Student: The target is a VapC family toxin from a type II toxin-antitoxin system of Gammaproteobacteria.

Target sequence: MIVLDTHILIWWLSGCHKLSTAARNAIEQEQKNNGCLIVSTITSWEIAMLVNRGRLNLTMDLDSWLGFAQQVDSLHFEPLSNKVAIESTRLPGQFHKDPADRIIVALSRSLAAPLVTADEKILTYSHVKTISQEADRE

Starting minibinder: MRRITREELRRIVRELGGDIHAQALDEDDEIIISFIGAGPIDEERVLEVLNRARIRARVNFRILRLRSQ

Structure prediction before any mutation:
């Protein structure tokens, strides 16, 4: 079981070159092992915001795109629970205030599942286990 | 750099036909266009259509494995 952040999901679903070999291999290994790729429903909100801001243009409407994503093998959208929402406000140590990042990190912690991310603020946070996107960063 | 509009992208997908959808991501001063389908994609045809439309972008192709029904 692994958790994907928003950009990792977008890159993976689209075959985008920005997805590192290490991240792609981790996702593929999880599928091969009959594991779960977990995405928070807060990612659905983040994708909607990217579309609204013109940063992501889709040829299908957003609801249809999300419906299609939910049919992808091994991919599961985890509804934001009260428990995870509250835990996102109680993360130990120092972590930045972005609500979506905090919710995704809290989900990863609550599931004891590593988080695939390219976000340096998450990668440097010592209270979440991450799978590195950094191998292709250079 | 000229961003591709949703209308332009839809026009391209209509010309291609079939079960293809596309997305354009504007990230780090780069336009990335991805063509996504449940089956094989004619990549040469896609590039021909983009060239005729004079669109310059990084292009990706993705075939997604869907759950068994």

All structures and binding effects here come from computation rather than measurement.

The first step makes Ser34→Thr and Arg62→Val in the binder. Ser34 hydrogen-bonds to the target's Ser14 backbone, while Arg62 bonds to its Trp12 backbone and lies along Leu13, Ser14 and Gly15. Should this bind worse than our baseline, the starting design?

Tutor: Yes, it is predicted to bind worse. Thr34 keeps the serine's contacts, but Val62 only grazes target Leu13. Losing the long side chain and its hydrogen bond is the likely cost, though the mutations are not separated.

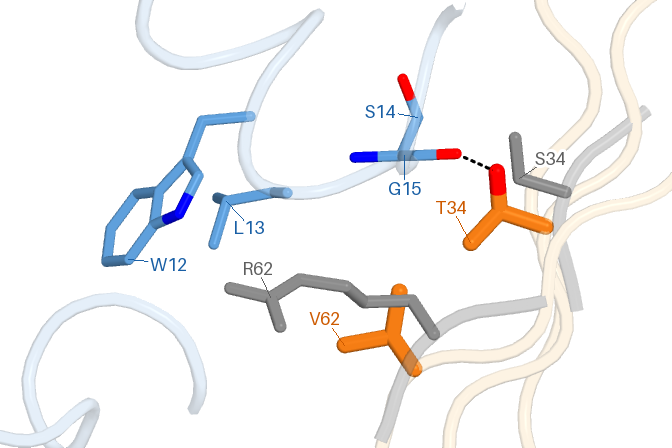
Arg62→Val and Ser34→Thr beside target Trp12 to Gly15, with old side chains gray, new ones orange and target residues blue. Dashes in these pictures mark polar contacts in a single prediction; the description keeps to bonds found in a majority of the models.

Student: Binder Leu25, in the first strand, rests on target Leu56. Is Leu25→Val predicted to be an improvement?

Tutor: No, roughly equal, so the baseline stays. Valine still reaches Leu56, which suggests that a smaller hydrophobic side chain suffices.

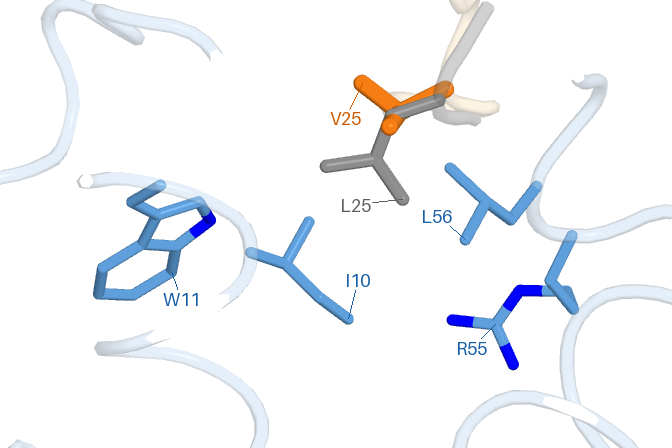
Leu25→Val near target Ile10, Trp11, Arg55 and Leu56.

Student: In the binder's third strand, Asn60 touches target Gly15 and Cys16, and Arg62 bonds to target Trp12. Estimate whether Asn60→Leu with Arg62→Pro improves, impairs or maintains binding.

Tutor: It likely impairs binding. Leu60 retains only target Cys16, and Pro62 only target Ser14. Proline removes the bond to Trp12 and may also distort the strand, having no backbone NH.

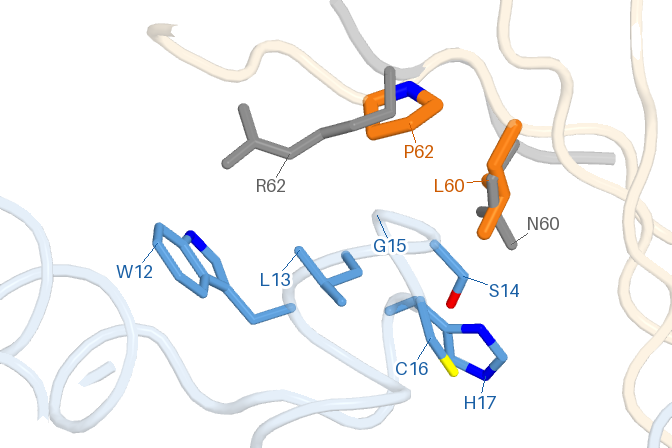
Arg62→Pro and Asn60→Leu along target Trp12 to His17.

Student: Next come Ala22→Gly, Glu27→Met and Ile32→Lys. Ala22 pairs backbones with target Thr59, Glu27 contacts target Trp11 and Lys18, and Ile32 covers target Cys16 to Lys18. Should binding be weaker?

Tutor: Yes, it is predicted to be weaker than the baseline. No reliable bound arrangement emerges, so contacts cannot say why. Glycine might loosen the strand, or the new lysine might repel target Lys18.

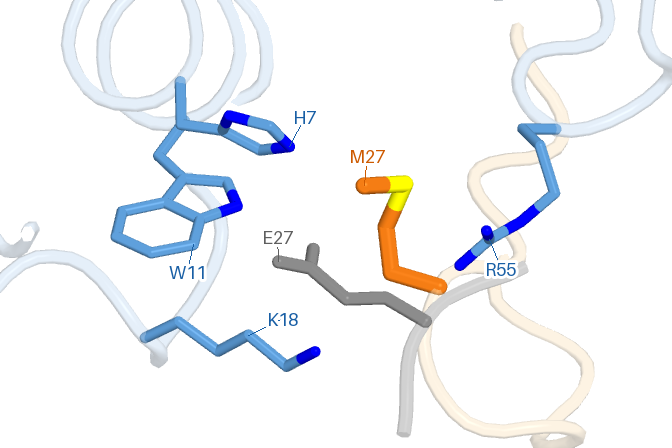
Glu27→Met near target His7, Trp11, Lys18 and Arg55.

Student: Are Ala22→Gln, Leu64→Ile and Leu66→Asp together a predicted improvement? Ala22 pairs with target Thr59, Leu64 touches target Leu13 and Phe68, and Leu66 meets target Phe68, Gln71 and Val72.

Tutor: No, a large step backward, and the binder cannot be placed with confidence. A charge against hydrophobic Phe68 and Val72 could be costly, as could extra bulk at binder position 22.

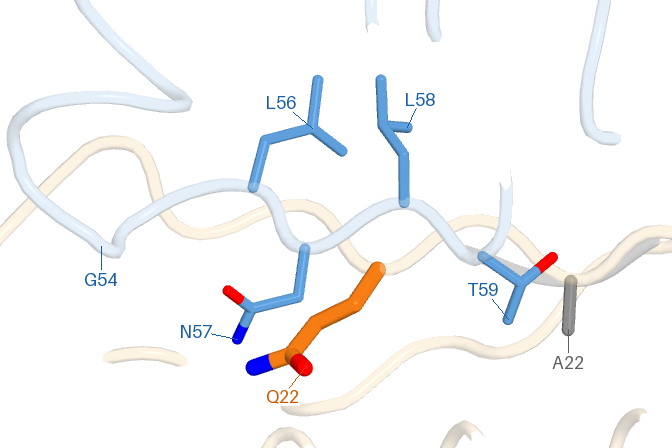
Ala22→Gln, laid onto the earlier design's pose, near target Gly54 and Leu56 to Thr59.

Student: What is your estimate for Arg62→Lys alone, replacing the arginine that bonds to the target's Trp12 backbone and lies along Leu13 to Gly15?

Tutor: It likely improves binding, and becomes the baseline. Lysine makes the same contacts, so they do not explain the gain. Perhaps its slimmer tip fits more easily while still donating a hydrogen bond.

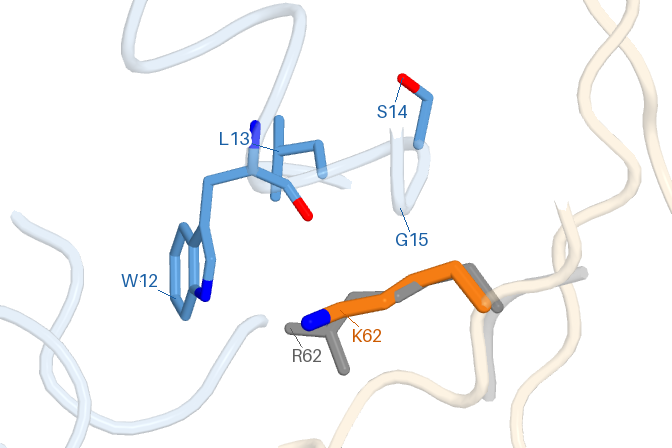
Arg62→Lys beside target Trp12, Leu13, Ser14 and Gly15.

Student: Binder Arg10 touches target Thr59, Gln23 touches target Ser14 and Leu56, and Arg65 has a backbone bond and salt bridge with target Asp73. Should Arg10→Gln, Gln23→Trp and Arg65→Asn weaken binding?

Tutor: No, predicted binding is about the same, and the baseline stays. Gln10 still touches Thr59. Trp23 keeps its neighbors and adds target Leu13, Leu58 and Trp65, while Asn65 makes no lasting contact. A gain and a loss may cancel.

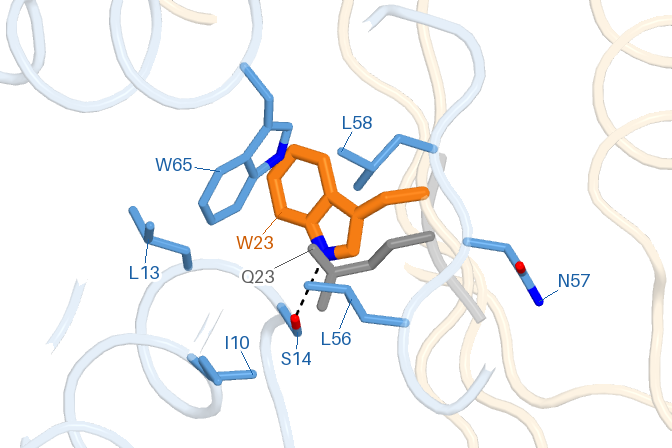
Gln23→Trp among target Leu13, Ser14, Leu56, Leu58 and Trp65.

Student: Arg58, in a binder loop, leans on target His17. Is Arg58→Leu expected to beat the baseline?

Tutor: No, it comes out roughly equal and is not kept. Leucine also leans on His17, so this contact probably needs no positive charge.

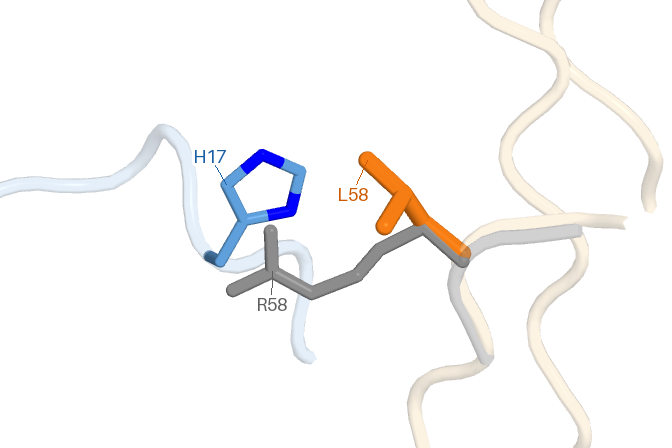
Arg58→Leu beside target His17.

Student: Ile36, in the binder's second strand, sits against target Ser14. Would Ile36→His improve, impair or maintain binding?

Tutor: It likely impairs binding greatly. Histidine loses Ser14 and only brushes target Phe68, while binder His21 loses its own contact with Phe68. A polar ring seems a poor substitute for a branched hydrocarbon here.

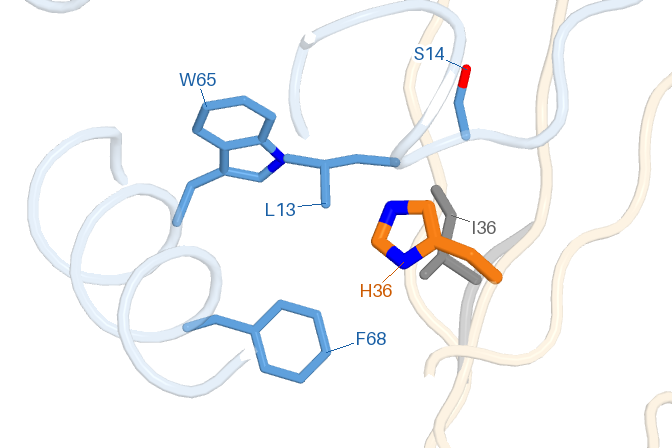
Ile36→His near target Leu13, Ser14, Trp65 and Phe68.

Student: Binder Ala22 holds target Thr59 through its backbone. Should Ala22→Tyr alone bind worse than the baseline?

Tutor: Yes, far worse in the prediction, with no dependable placement on the target. A large ring may keep the backbones from approaching closely enough to pair.

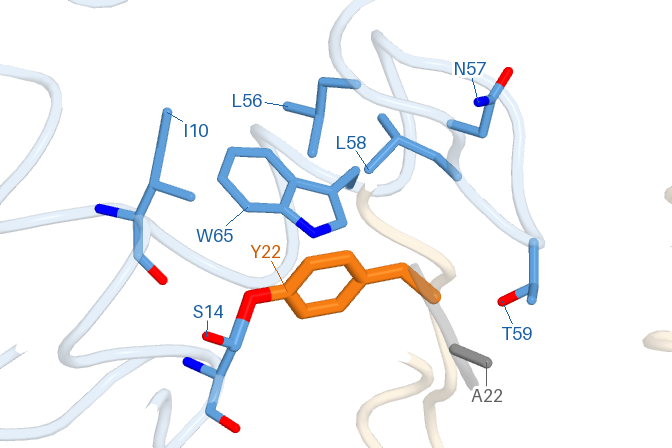
Ala22→Tyr near target Leu56 to Thr59 and Trp65.

Student: Binder His21 touches target Met60 and Phe68, and Asp26 pairs backbones with target Arg55. Is His21→Gln with Asp26→His predicted to be an improvement?

Tutor: Yes, an improvement, and both join the baseline. Gln21 hydrogen-bonds to target Thr59 and the Met60 backbone. His26 keeps the pairing, rests against Arg55 and bonds to the target's Gly54 backbone. The strand may be better secured at both ends, but neither mutation can be credited alone.

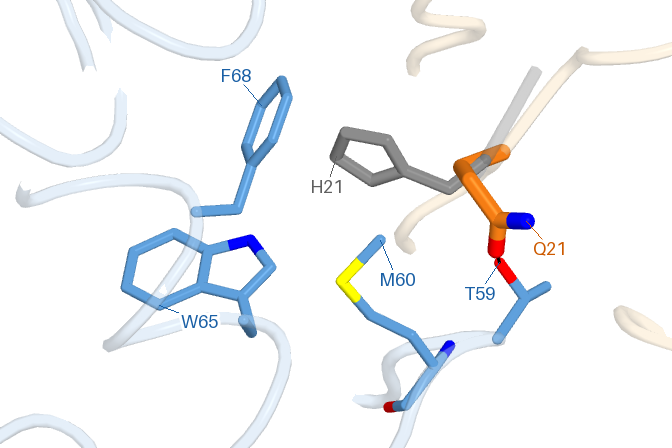
His21→Gln near target Thr59, Met60, Trp65 and Phe68.

Student: Estimate the effect of Ala22→Leu, Lys62→Arg and Leu66→Tyr. On the target, Ala22 pairs with Thr59, Lys62 bonds to Trp12, and Leu66 touches Phe68, Gln71 and Val72.

Tutor: They likely impair binding severely, although all those contacts survive. Binder Arg10 and Gln21 lose contacts with target Thr59, hinting that Leu22 crowds that area. The step also undoes the favorable lysine, so the blame may be shared.

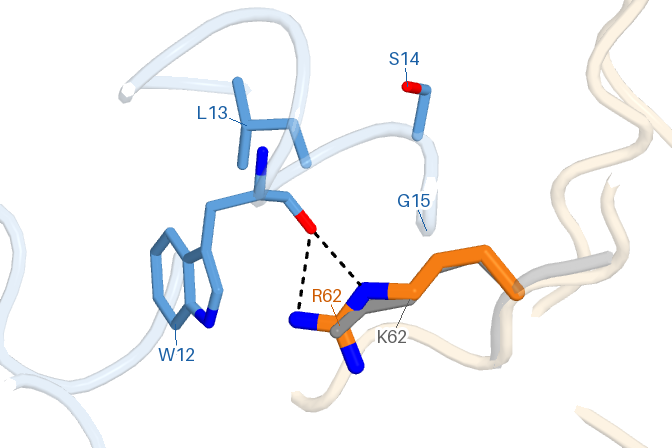
Lys62→Arg beside target Trp12 to Gly15.

Student: Now take Ala24→Val, Ile32→Asp and Lys62→Leu. Ala24 pairs backbones with target Asn57, Ile32 covers target Cys16 to Lys18, and Lys62 bonds to target Trp12. Should this bind worse?

Tutor: Yes, it is predicted to be far worse. Val24 adds packing against Asn57, but Asp32 keeps only Cys16, and Leu62 touches only target Leu13. Lost hydrophobic cover and the lost hydrogen bond are plausible causes.

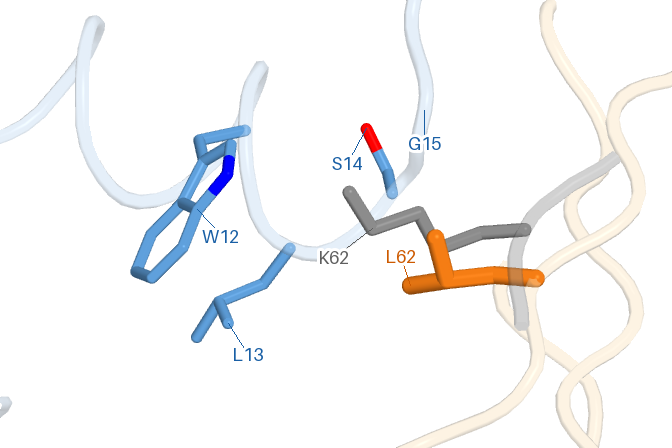
Lys62→Leu beside target Trp12 to Gly15.

Student: Is Ala24→Val by itself, at that backbone pairing with target Asn57, a predicted improvement?

Tutor: No, a step backward. The pairing persists, now without added packing, and binder Glu30 trades its salt bridge with target Lys18 for a hydrogen bond to target His17. These contacts do not clearly explain the loss.

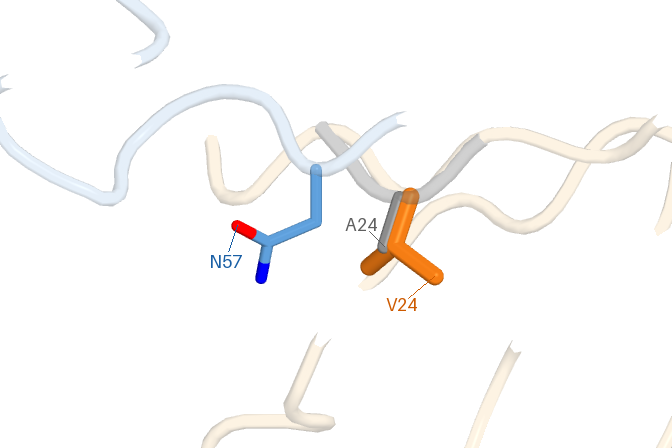
Ala24→Val beside target Asn57.

Student: Binder Arg10 touches target Thr59, while Asn60 lies on target Gly15 and Cys16 and hydrogen-bonds to His17. Would Arg10→Ile with Asn60→Asp improve, impair or maintain binding?

Tutor: The pair likely maintains it, leaving the baseline unchanged. Ile10 still meets Thr59, and Asp60 preserves the bonds to His17, probably because aspartate resembles asparagine in shape.

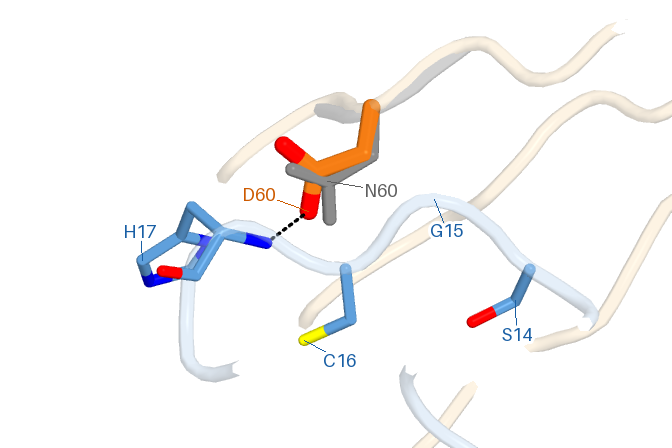
Asn60→Asp near target Ser14 to His17.

Student: Should Gln23→Leu, Ala24→Ile and Asn60→Asp together bind worse? Gln23 bonds to target Ser14 and touches Leu56 and Leu58, Ala24 pairs with target Asn57, and Asn60 bonds to target His17.

Tutor: No, this is expected to bind better and becomes the baseline. Leu23 gives up the hydrogen bond but keeps its neighbors, Ile24 adds packing against Asn57, and Asp60 still bonds to His17. Leucine plausibly suits the target's leucines, though no mutation is isolated. Since valine alone hurt at binder position 24, added bulk there is no sure benefit.

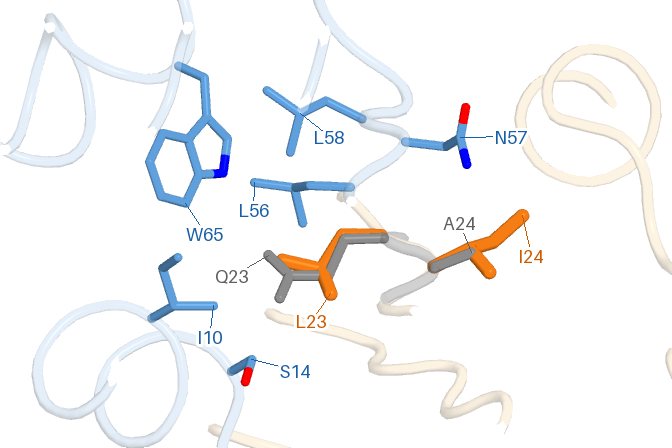
Gln23→Leu and Ala24→Ile near target Ser14, Leu56, Asn57 and Leu58.

Student: Arg14, in the binder's first helix, has no persistent target contact. Is Arg14→Glu predicted to do better?

Tutor: No, roughly equal, so it is not kept. Glutamate also stays clear of the target, which is probably why reversing the charge matters little.

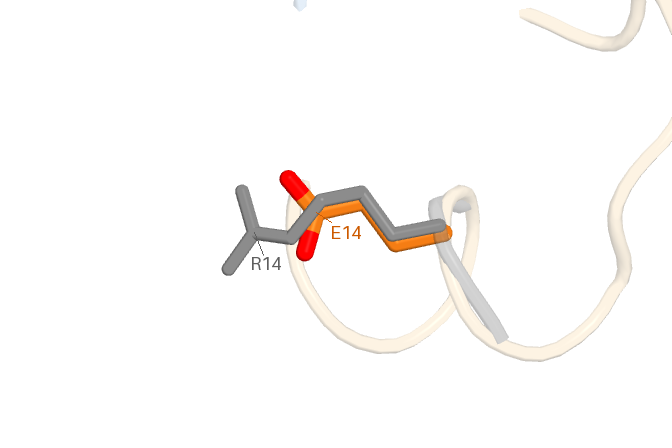
Arg14→Glu, with no target residue close enough to draw.

Student: Estimate the effect of Ala22→Tyr on the present baseline, where alanine still pairs with target Thr59.

Tutor: It likely impairs binding greatly. Tyrosine presses against Thr59, but the backbone-to-backbone bond disappears, and binder Leu9 and Arg10 lose contact with that threonine. The ring may intrude where the binder's helix and strand close around it.

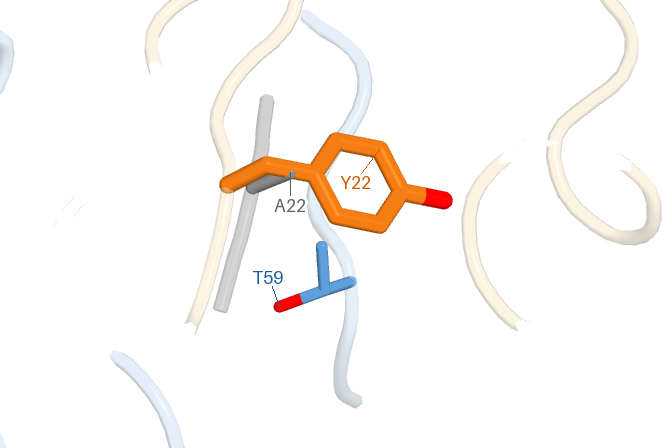
Ala22→Tyr beside target Thr59.

Student: Binder Leu23 sits against target Ser14, Leu56 and Leu58. Should Leu23→Phe bind worse?

Tutor: Yes, predicted binding is far worse. Phenylalanine touches the same residues, but binder Gln21 loses target Trp65 and Phe68 and bonds to Thr59 instead. The ring may disturb its neighbor's fit. Size alone is a doubtful explanation, since tryptophan was tolerated alongside other mutations on an earlier baseline.

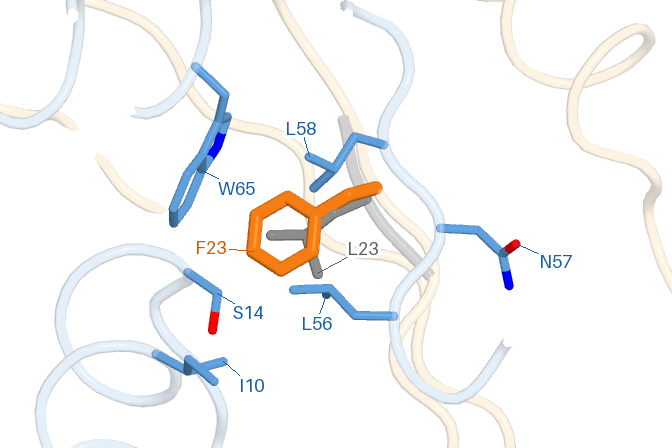
Leu23→Phe among target Ser14, Leu56, Leu58 and Trp65.

Student: Which design is best overall?

Tutor: The one carrying His21→Gln, Gln23→Leu, Ala24→Ile, Asp26→His, Asn60→Asp and Arg62→Lys. It is predicted to bind far better than the start, with a confidently modelled interface.

Its sequence: MRRITREELRRIVRELGGDIQALILHEDDEIIISFIGAGPIDEERVLEVLNRARIRARVDFKILRLRSQ

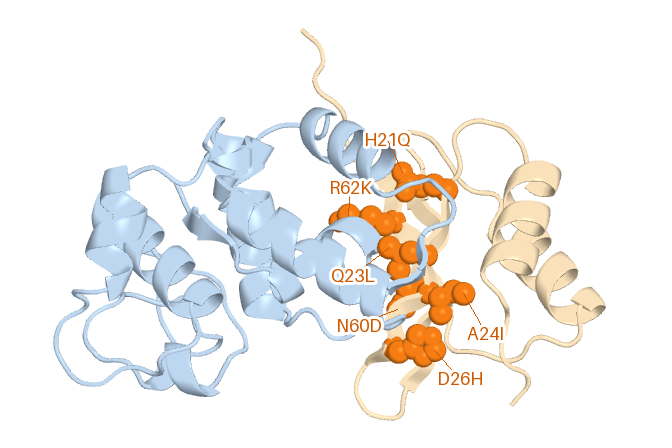
The final complex, with the target pale blue, the binder pale orange and side chains that differ from the start as orange spheres.

Student: What does this target want from a binder?

Tutor: The predictions favor a binder strand, positions 22 to 26, paired with the backbone of target Arg55 to Thr59, with a helix resting on Thr59. They favor alanine at 22, since every variant replacing it fares worse. Leu23 against the target's leucines and Ile24 against its Asn57 do well in combination, as do the polar Gln21 and His26 flanking them.

Along target Trp12 to Lys18, the favored binder has a long hydrogen-bond donor at 62, preferably lysine, isoleucines at 32 and 36, and asparagine or aspartate at 60. It also keeps Leu64 and Leu66 over target Phe68 and Val72, although these, like Ile32, change only alongside other mutations. Binder positions 10, 14, 25 and 58 tolerate the substitutions tried.

The predictions argue against tyrosine at 22, phenylalanine at 23, valine at 24 and histidine at 36. Less certainly, because the evidence comes from combined mutations, they also disfavor nonpolar residues at 62 and charges at 32 or 66.